The target is a fibroblast growth factor.

Target sequence: MGLIWLLLLSLLEPGWPAAGPGARLRRDAGGRGGVYEHLGGAPRRRKLYCATKYHLQLHPSGRVNGSLENSAYSILEMTAVEVGIVAIKGLFSGRYLAMNKRGRLYASESYNAECEFVERIHELGYNTYASRLYRTAPSGPGAQRQPSAERLWYVSVNGKGRPRRGFKTRRTQKSSLFLPRVLDPKDHEMVRLLQSGAGLRGGLPGPPGKGTRPRRRRQRKRSRGGHV

Starting minibinder: MTFDEFLEKYNNLWDDLEEIYVAEMGADYPADVFQSDADDIAFFSRYRDIFDDFFAQFDLSDFEDDPDLYFFLDDIARLRQQ

Here is the predicted structure of the unmutated complex.
Amino acid sequence: MGLIWLLLLSLLEPGWPAAGPGARLRRDAGGRGGVYEHLGGAPRRRKLYCATKYHLQLHPSGRVNGSLENSAYSILEMTAVEVGIVAIKGLFSGRYLAMNKRGRLYASESYNAECEFVERIHELGYNTYASRLYRTAPSGPGAQRQPSAERLWYVSVNGKGRPRRGFKTRRTQKSSLFLPRVLDPKDHEMVRLLQSGAGLRGGLPGPPGKGTRPRRRRQRKRSRGGHV
Amino acid sequence: MTFDEFLEKYNNLWDDLEEIYVAEMGADYPADVFQSDADDIAFFSRYRDIFDDFFAQFDLSDFEDDPDLYFFLDDIARLRQQ
């Protein structure tokens, strides 16, 4: 247990080379603070379409699932935290996608290190999203034969709309492949209503009951207004 | 057969049994049923005979070259505690 934990922590080294010396120089040049403004820093609004045909959803309850139905909870705000690292926030739930140390996906009320994912471009516009913190270190005889074969833990939605535990995931599984889709006009309308909802929620109590249907004032005005 | 192919068969069995389990246990599956390691152990125990029959079809030592095998075996050992 402790040795596996230490191996997992060693996998968090930012110097893991993907492209040799140039990658190291980019990381150094990507110093704190100013990099996010330099990268154009604005969050991206997307739906994450899994190759299993589900859209990823983050719910106010903290649940993460896939759905065949398009809903407001499919609308995500993706922010670059560092080069190749993203945070994924449900725009309507206000919660961040997260993976815990046991490989369970959840939607967190608070931003924390479990909310950070390595975004990697795959084929045909699909991406993978791997926990920044958690992975399986190789062990046993297979580790000696393939010592660099670390197993990242991926965000996933299976063929039944449920996540898999991170350690059960593979980069090549359909369940781990997500296509970031731009919002359609219906989605933009929902976002527009949310942005204007400060007037609905900030000043006025929502309708508490079902007795708001009548326009009795219109009836009074009509009888008073006479003939125009 | 590769370990990744075996793991996908195992994952599919787990996912199918999960659907049956949720149908038997109630509507709150995502919120209530699989929230902890104890829930996973209870689930595995409920379907122990099916899992045992599944594993009997394979010789897991055939996958000794895969670096994930021992992590997988440790996870199965935890699931079999009860």
């Amino acid at each position: 247990m402790g040795l596996i934990w230490l191996l997992l922590l060693s996998l968090l080294e930012p110097g893991w080379p993907a492209a040799g010396p140039g990658a190291r120089l980019r990381r150094d040049a990507g110093g704190r603070g100013g990099v996010y403004e330099h990268l154009g820093g604005a969050p991206r609004r997307r739906k994450l379409y899994c190759a299993t045909k589900y859209h990823l959803q983050l719910h106010p309850s903290g649940r993460v699932n896939g759905s065949l139905e398009n809903s407001a909870y499919s609308i995500l705000e993706m922010t670059a935290v560092e080069v190749g690292i993203v945070a994924i926030k449900g725009l309507f739930s206000g919660r961040y996608l997260a993976m815990n140390k046991r490989g369970r996906l959840y939607a967190s009320e608070s931003y924390n290190a479990e909310c950070e994912f390595v975004e990697r471009i795959h084929e045909l516009g699909y991406n993978t999203y791997a926990s920044r913190l958690y992975r399986t270190a190789p062990s046993g005889p297979g580790a000696q034969r393939q010592p660099s074969a670390e197993r990242l833990w991926y965000v996933s939605v299976n063929g039944k709309g449920r996540p898999r535990r991170g350690f059960k995931t593979r980069r090549t599984q359909k369940s781990s492949l997500f296509l970031p889709r731009v919002l359609d006009p219906k989605d933009h309308e929902m976002v527009r209503l949310l942005q204007s909802g400060a007037g609905l929620r900030g000043g006025l109590p929502g309708p508490p009951g079902k007795g708001t249907r009548p326009r009795r004032r219109r009836q009074r005005k009509r009888s008073r207004g006479g003939h125009v | 057969m590769t370990f990744d192919e075996f793991l996908e068969k195992y994952n599919n069995l787990w996912d199918d049994l999960e659907e049956i389990y949720v149908a038997e246990m109630g509507a709150d599956y995502p919120a209530d049923v699989f929230q902890s390691d104890a829930d996973d152990i209870a689930f595995f125990s409920r379907y122990r005979d099916i899992f045992d029959d599944f594993f009997a079809q394979f010789d897991l030592s055939d996958f000794e070259d895969d670096p994930d095998l021992y992590f997988f075996l440790d996870d199965i050992a935890r699931l079999r505690q009860q």

Every structure and outcome here comes from comparing computer predictions, and none is measured.

## Y10Q

What happens with Y10Q, when the binder's Tyr10 in helix 1 only grazes the target's Lys168? The modelled interface deteriorates sharply, and no reliable binding pose emerges. With so little direct contact, the ring may instead support the binder's fold.

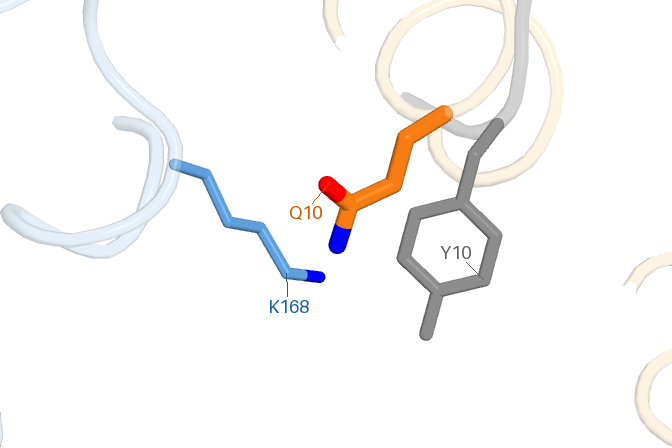
Y10Q is overlaid on the earlier pose near target Lys168, with the old side chain gray, the new one orange and the target blue. Dashes in these pictures mark polar contacts in a single prediction; the text follows the consensus of the predictions, so the two can differ.

## D68Q

In helix 3, the binder's Asp68 rests against target Arg151 and forms salt bridges with it and Arg170. What does D68Q do? It is expected to reduce affinity greatly. The mutant cannot be placed with confidence, probably because neutral glutamine cannot replace a negative charge between two arginines.

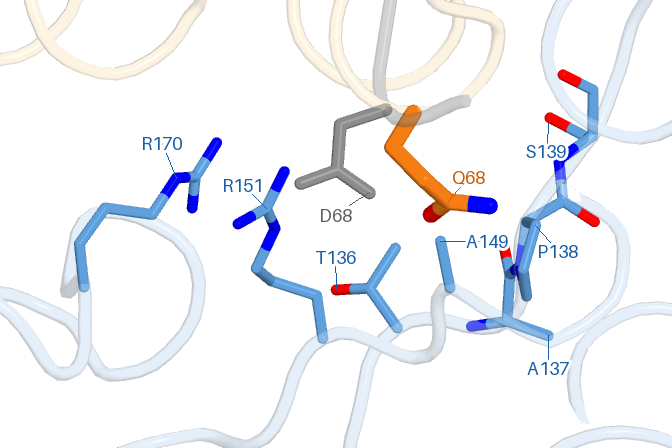
D68Q is overlaid on the earlier pose near target Arg151 and Arg170.

## E8R+E19N

How does E8R+E19N fare in helix 1, where Glu8 pairs with target Arg164 and Glu19 brushes target Lys160 and Arg162? The modelled interface deteriorates severely, leaving no dependable pose. Removing two acids and adding an arginine likely weakens attraction to this basic patch.

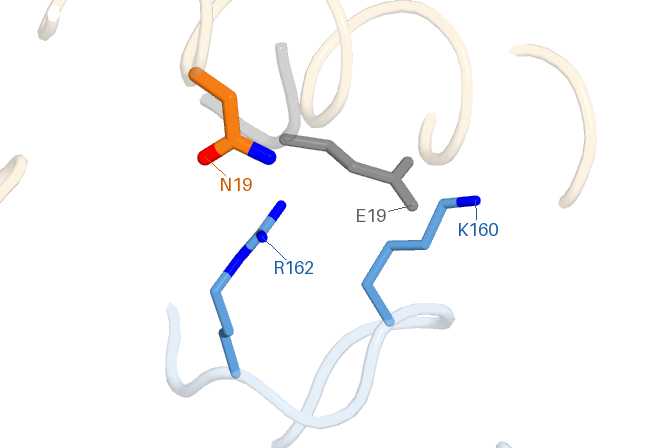
E19N is shown with target Lys160 and Arg162.

## D40W+F71H

The binder's Asp40 in helix 2 bridges target Arg104 and Arg165, while its Phe71 in helix 3 lies against target Thr136 and Phe167. What follows from D40W+F71H? Predicted affinity falls steeply, and the pose becomes uncertain. Lost charge pairing, a more polar ring at position 71, or both could be responsible.

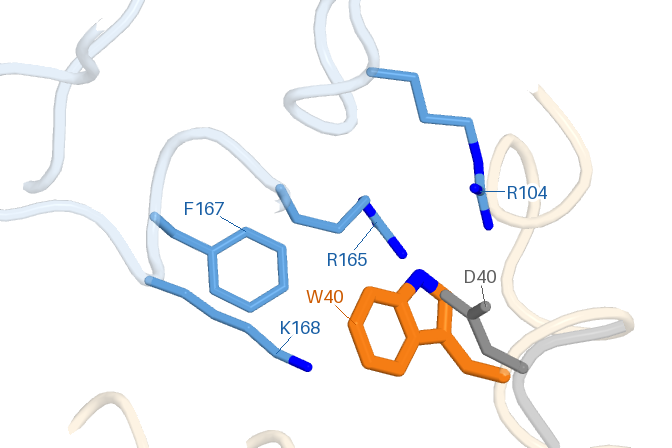
D40W is overlaid on the earlier pose near target Arg104 and Arg165.

## Y10W+Y70L

What about Y10W+Y70L, given that Tyr10 skims target Lys168 and Tyr70 in helix 3 covers target Gly140 and Pro141? The modelled interface deteriorates. Trp10 keeps the faint contact, Leu70 finds no lasting partner, and the binder shifts, separating its Glu8 from target Arg164. Leucine may offer too little flat surface, though its effect is not isolated.

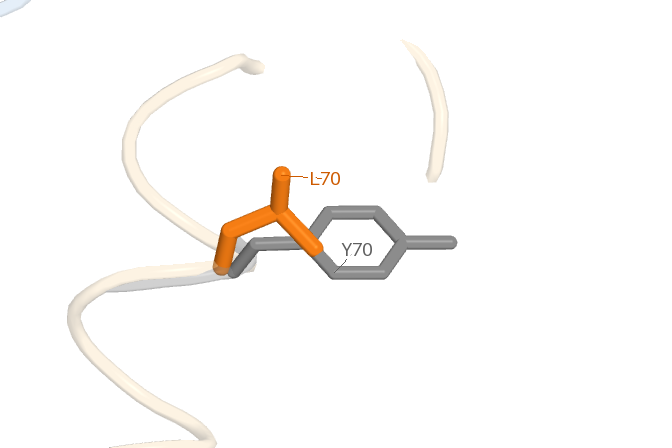
Y70L is shown with the old binder overlaid on the new pose and no target residue nearby.

## P30K

The binder's Pro30 sits in a loop without any persistent target contact. Does P30K matter? It is expected to reduce affinity. Lys30 gains no partner, and distant contacts vanish, including the bridge from binder Glu8 to target Arg164. Proline's rigidity may help position the binder.

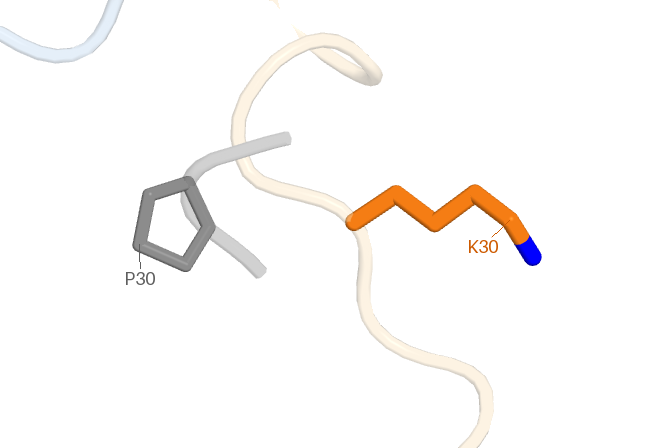
P30K is shown with the old binder overlaid and no target residue in range.

## M25R+Q35E

Neither Met25 in the binder's helix 1 nor its loop residue Gln35 holds onto the target. What comes of M25R+Q35E? The modelled interface improves, making this the best design so far, and both changes carry forward.

Arg25 has no stable partner, while Glu35 just reaches target Arg102. The binder shifts: its Asp4 hydrogen-bonds to target Thr172, and its Leu7 and Phe71 settle against target Arg170 and Arg151, respectively. Some contacts go, including binder Asp40's bridge to target Arg104. The benefit may come from this repositioning, but neither change can be credited alone.

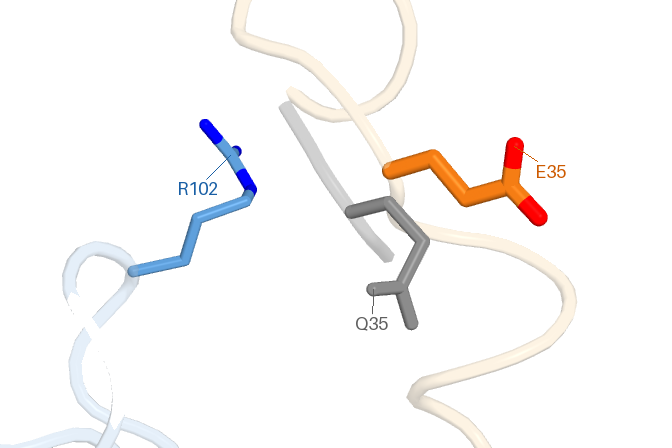
Q35E appears beside target Arg102, with the old binder overlaid.

## N11L

In helix 1, Asn11 leans on target Arg164 and hydrogen-bonds to the backbone of target Lys168. How does N11L compare? The modelled interface is essentially unchanged, so asparagine stays. Leu11 presses against both partners, and that packing may offset the missing hydrogen bond.

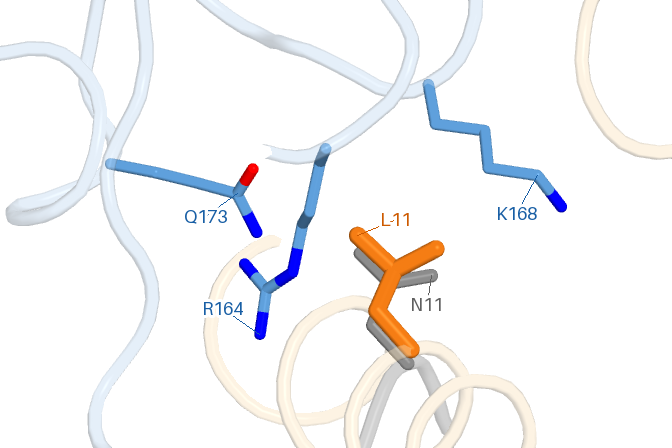
N11L is shown with target Arg164, Lys168 and Gln173.

## W14K+Y29H

Where does W14K+Y29H lead, when Trp14 in helix 1 lies against target Lys168 and loop residue Tyr29 against target Arg63? The pair is expected to reduce affinity strongly, and no trustworthy pose results. Putting a lysine beside another lysine is a plausible cause, although histidine may contribute.

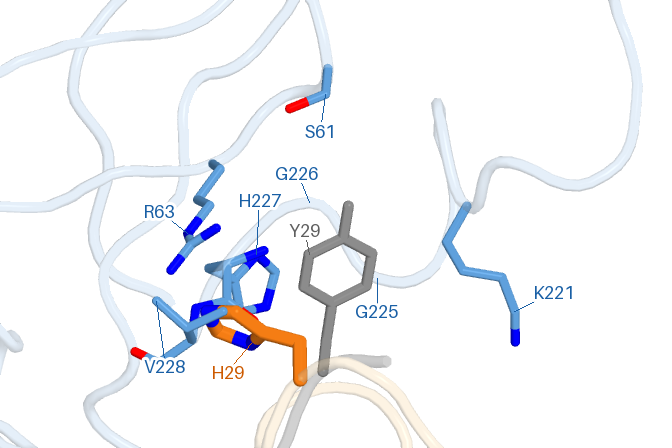
Y29H is overlaid on the earlier pose near target Ser61 and Arg63.

## F3Q+N12D

Also in helix 1, Phe3 grazes target Arg170 and Asn12 hydrogen-bonds to target Arg164. What does F3Q+N12D bring? The modelled interface deteriorates badly, with no settled pose. The contacts do not explain this, since aspartate would normally suit arginine. Perhaps Phe3 stabilizes the binder's fold.

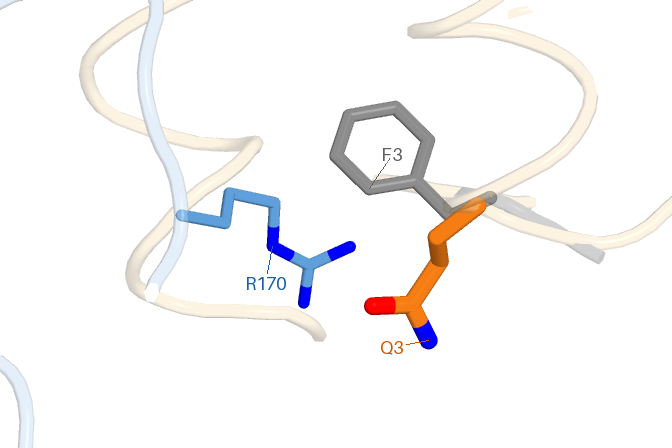
F3Q is overlaid on the earlier pose beside target Arg170.

## D65G

What is the effect of D65G, at a binder loop position that now lacks a regular target partner? Predicted affinity drops. The Gly65 backbone hydrogen-bonds to target Gln146, but the pose moves, costing binder Asp68 its packing on target Arg170 and binder Asp74 its hydrogen bond to target Ser139. Glycine may loosen the approach to helix 3.

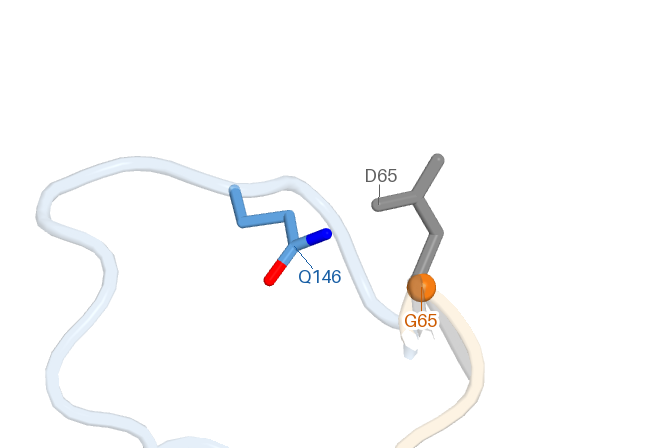
D65G appears beside target Gln146, with the old binder overlaid.

## P30D

The binder's Pro30 now lightly touches target Arg104. How does an acid do here, with P30D? The modelled interface deteriorates, and Asp30 makes no sustained contact. Since both charges fare worse, the loop probably benefits from proline's constrained backbone.

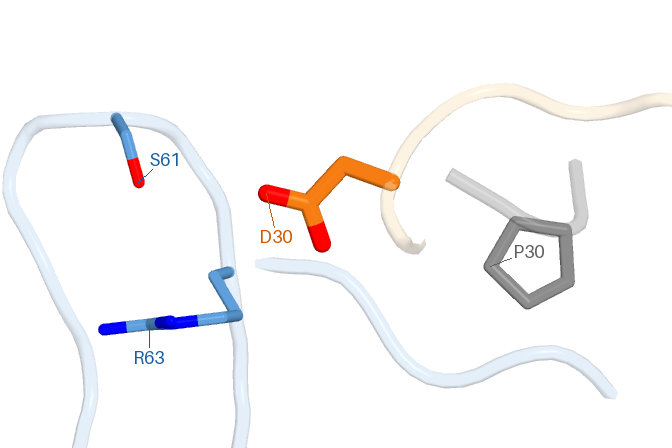
P30D appears near target Ser61 and Arg63, with the old binder overlaid.

## Y29F+F34W

In the same loop, Tyr29 rests on target Arg63 and Phe34 skims target Arg102 and Arg104. What if Y29F+F34W swaps both rings? A large reduction in affinity is expected. The binder moves, its Phe29 loses touch with the target, and its Trp34 only brushes target Arg104 and Arg165. The bulkier tryptophan may disturb the loop, though the two effects cannot be separated.

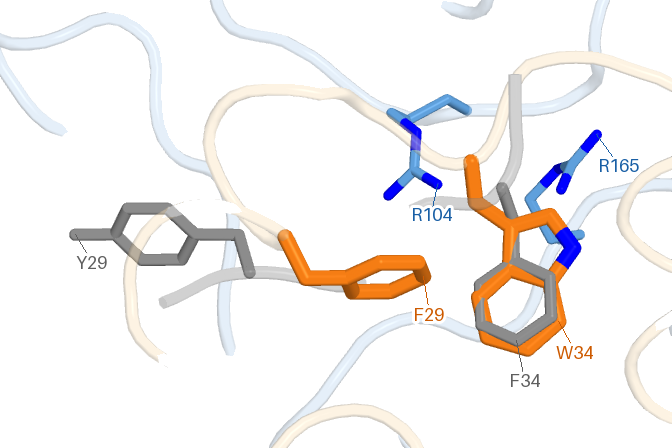
Y29F+F34W appears with target Arg104 and Arg165, with the old binder overlaid.

## Y29D+R46E

How does Y29D+R46E turn out, replacing Tyr29, which meets target Arg63, and Arg46 in helix 2, which has no firm target contact? It is expected to enhance affinity, and both changes join the best design so far. Neither new acid engages the target consistently, so contacts offer no explanation. A more negative binder may be drawn to this basic surface at longer range.

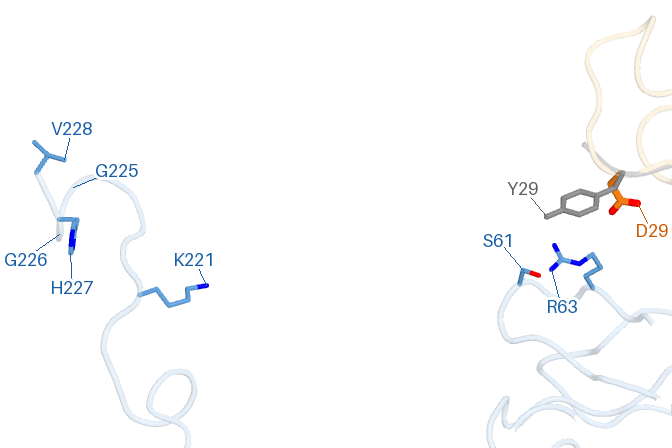
Y29D is shown with target residues including Ser61, Arg63 and Lys221.

## N11D+D68Q

The binder's Asn11 touches target Arg164 and the Lys168 backbone, while its Asp68 lies against target Arg170 in a salt bridge. What results from N11D+D68Q? The modelled interface deteriorates drastically.

Asp11 gains a bridge to target Arg164 and a hydrogen bond to target Gln173, but Gln68 hardly reaches target Arg170. The pose shifts, and the binder's Asp4 and Glu8 lose their salt bridges. D68Q is the likelier cause, given its earlier result alone.

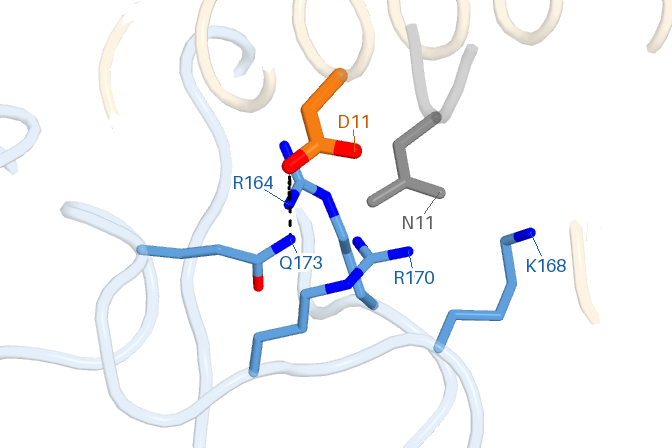
N11D is shown with target Arg164, Lys168, Arg170 and Gln173.

## D75Y

Asp75 in the binder's helix 3 makes only glancing contact with target Phe167. What does D75Y do? The modelled interface improves, and the change is kept. Tyr75 packs against that phenylalanine as the pose adjusts, although binder Tyr70 loses a hydrogen bond to target Arg145. An aromatic ring probably suits this nonpolar spot better than a charge does.

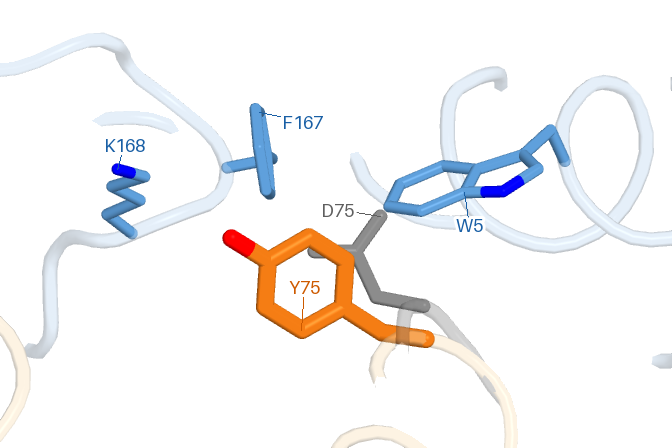
D75Y is shown with target Trp5, Phe167 and Lys168.

## P67S+F71L

What about P67S+F71L, where loop residue Pro67 sits against target Ser148 and Phe71 against target Thr136 and Arg151? This mutant is expected to reduce affinity. In a shifted pose, Ser67 merely grazes target Gln146 and Ser148, while Leu71 keeps only target Arg151. The smaller side chains likely cover this surface less well.

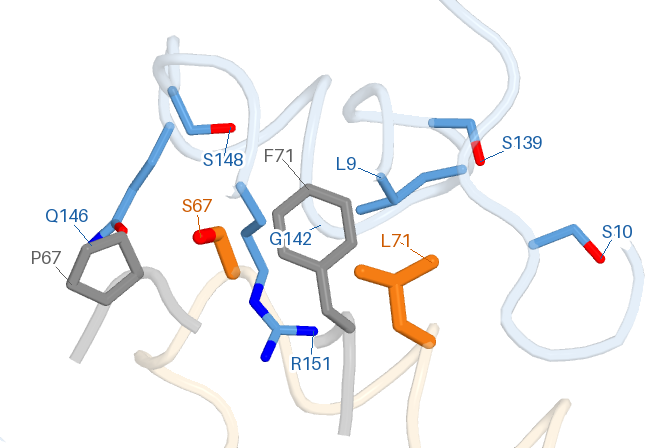
P67S+F71L is shown with target residues including Gln146, Ser148 and Arg151.

## What this target wants

The best design overall carries M25R+Y29D+Q35E+R46E+D75Y, and its modelled interface is confident and greatly improved over the start.

Final sequence: MTFDEFLEKYNNLWDDLEEIYVAERGADDPADVFESDADDIAFFSEYRDIFDDFFAQFDLSDFEDDPDLYFFLDYIARLRQQ

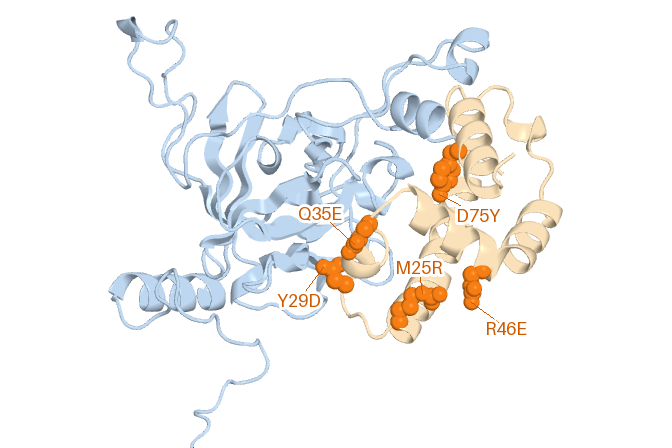
The final complex shows the target in pale blue and the binder in pale orange, with changed side chains as orange spheres.

The predictions favor acids facing the target's arginines and lysines. On binder helix 1, Asp4 pairs with target Arg170, Glu8 and Asp15 with target Arg164, and Asp16, Glu18 and Glu19 with target Lys160, Arg104 and Arg162, respectively. On helix 2, Asp37 and Asp40 share target Arg102. The clearest case is binder Asp68, between target Arg151 and Arg170.

They also favor aromatic rings at packing sites: binder Trp14 on target Lys168, Tyr70 on target Arg145, Phe71 on target Thr136 and Arg151, and Tyr75 on target Phe167, though only the last is tested alone. Binder position 11 accepts asparagine or leucine.

The predictions argue against neutralizing or reversing the bridging acids and against shrinking the helix 3 rings. They also favor keeping the binder's Tyr10 and Pro30, which may maintain its shape despite scarcely meeting the target.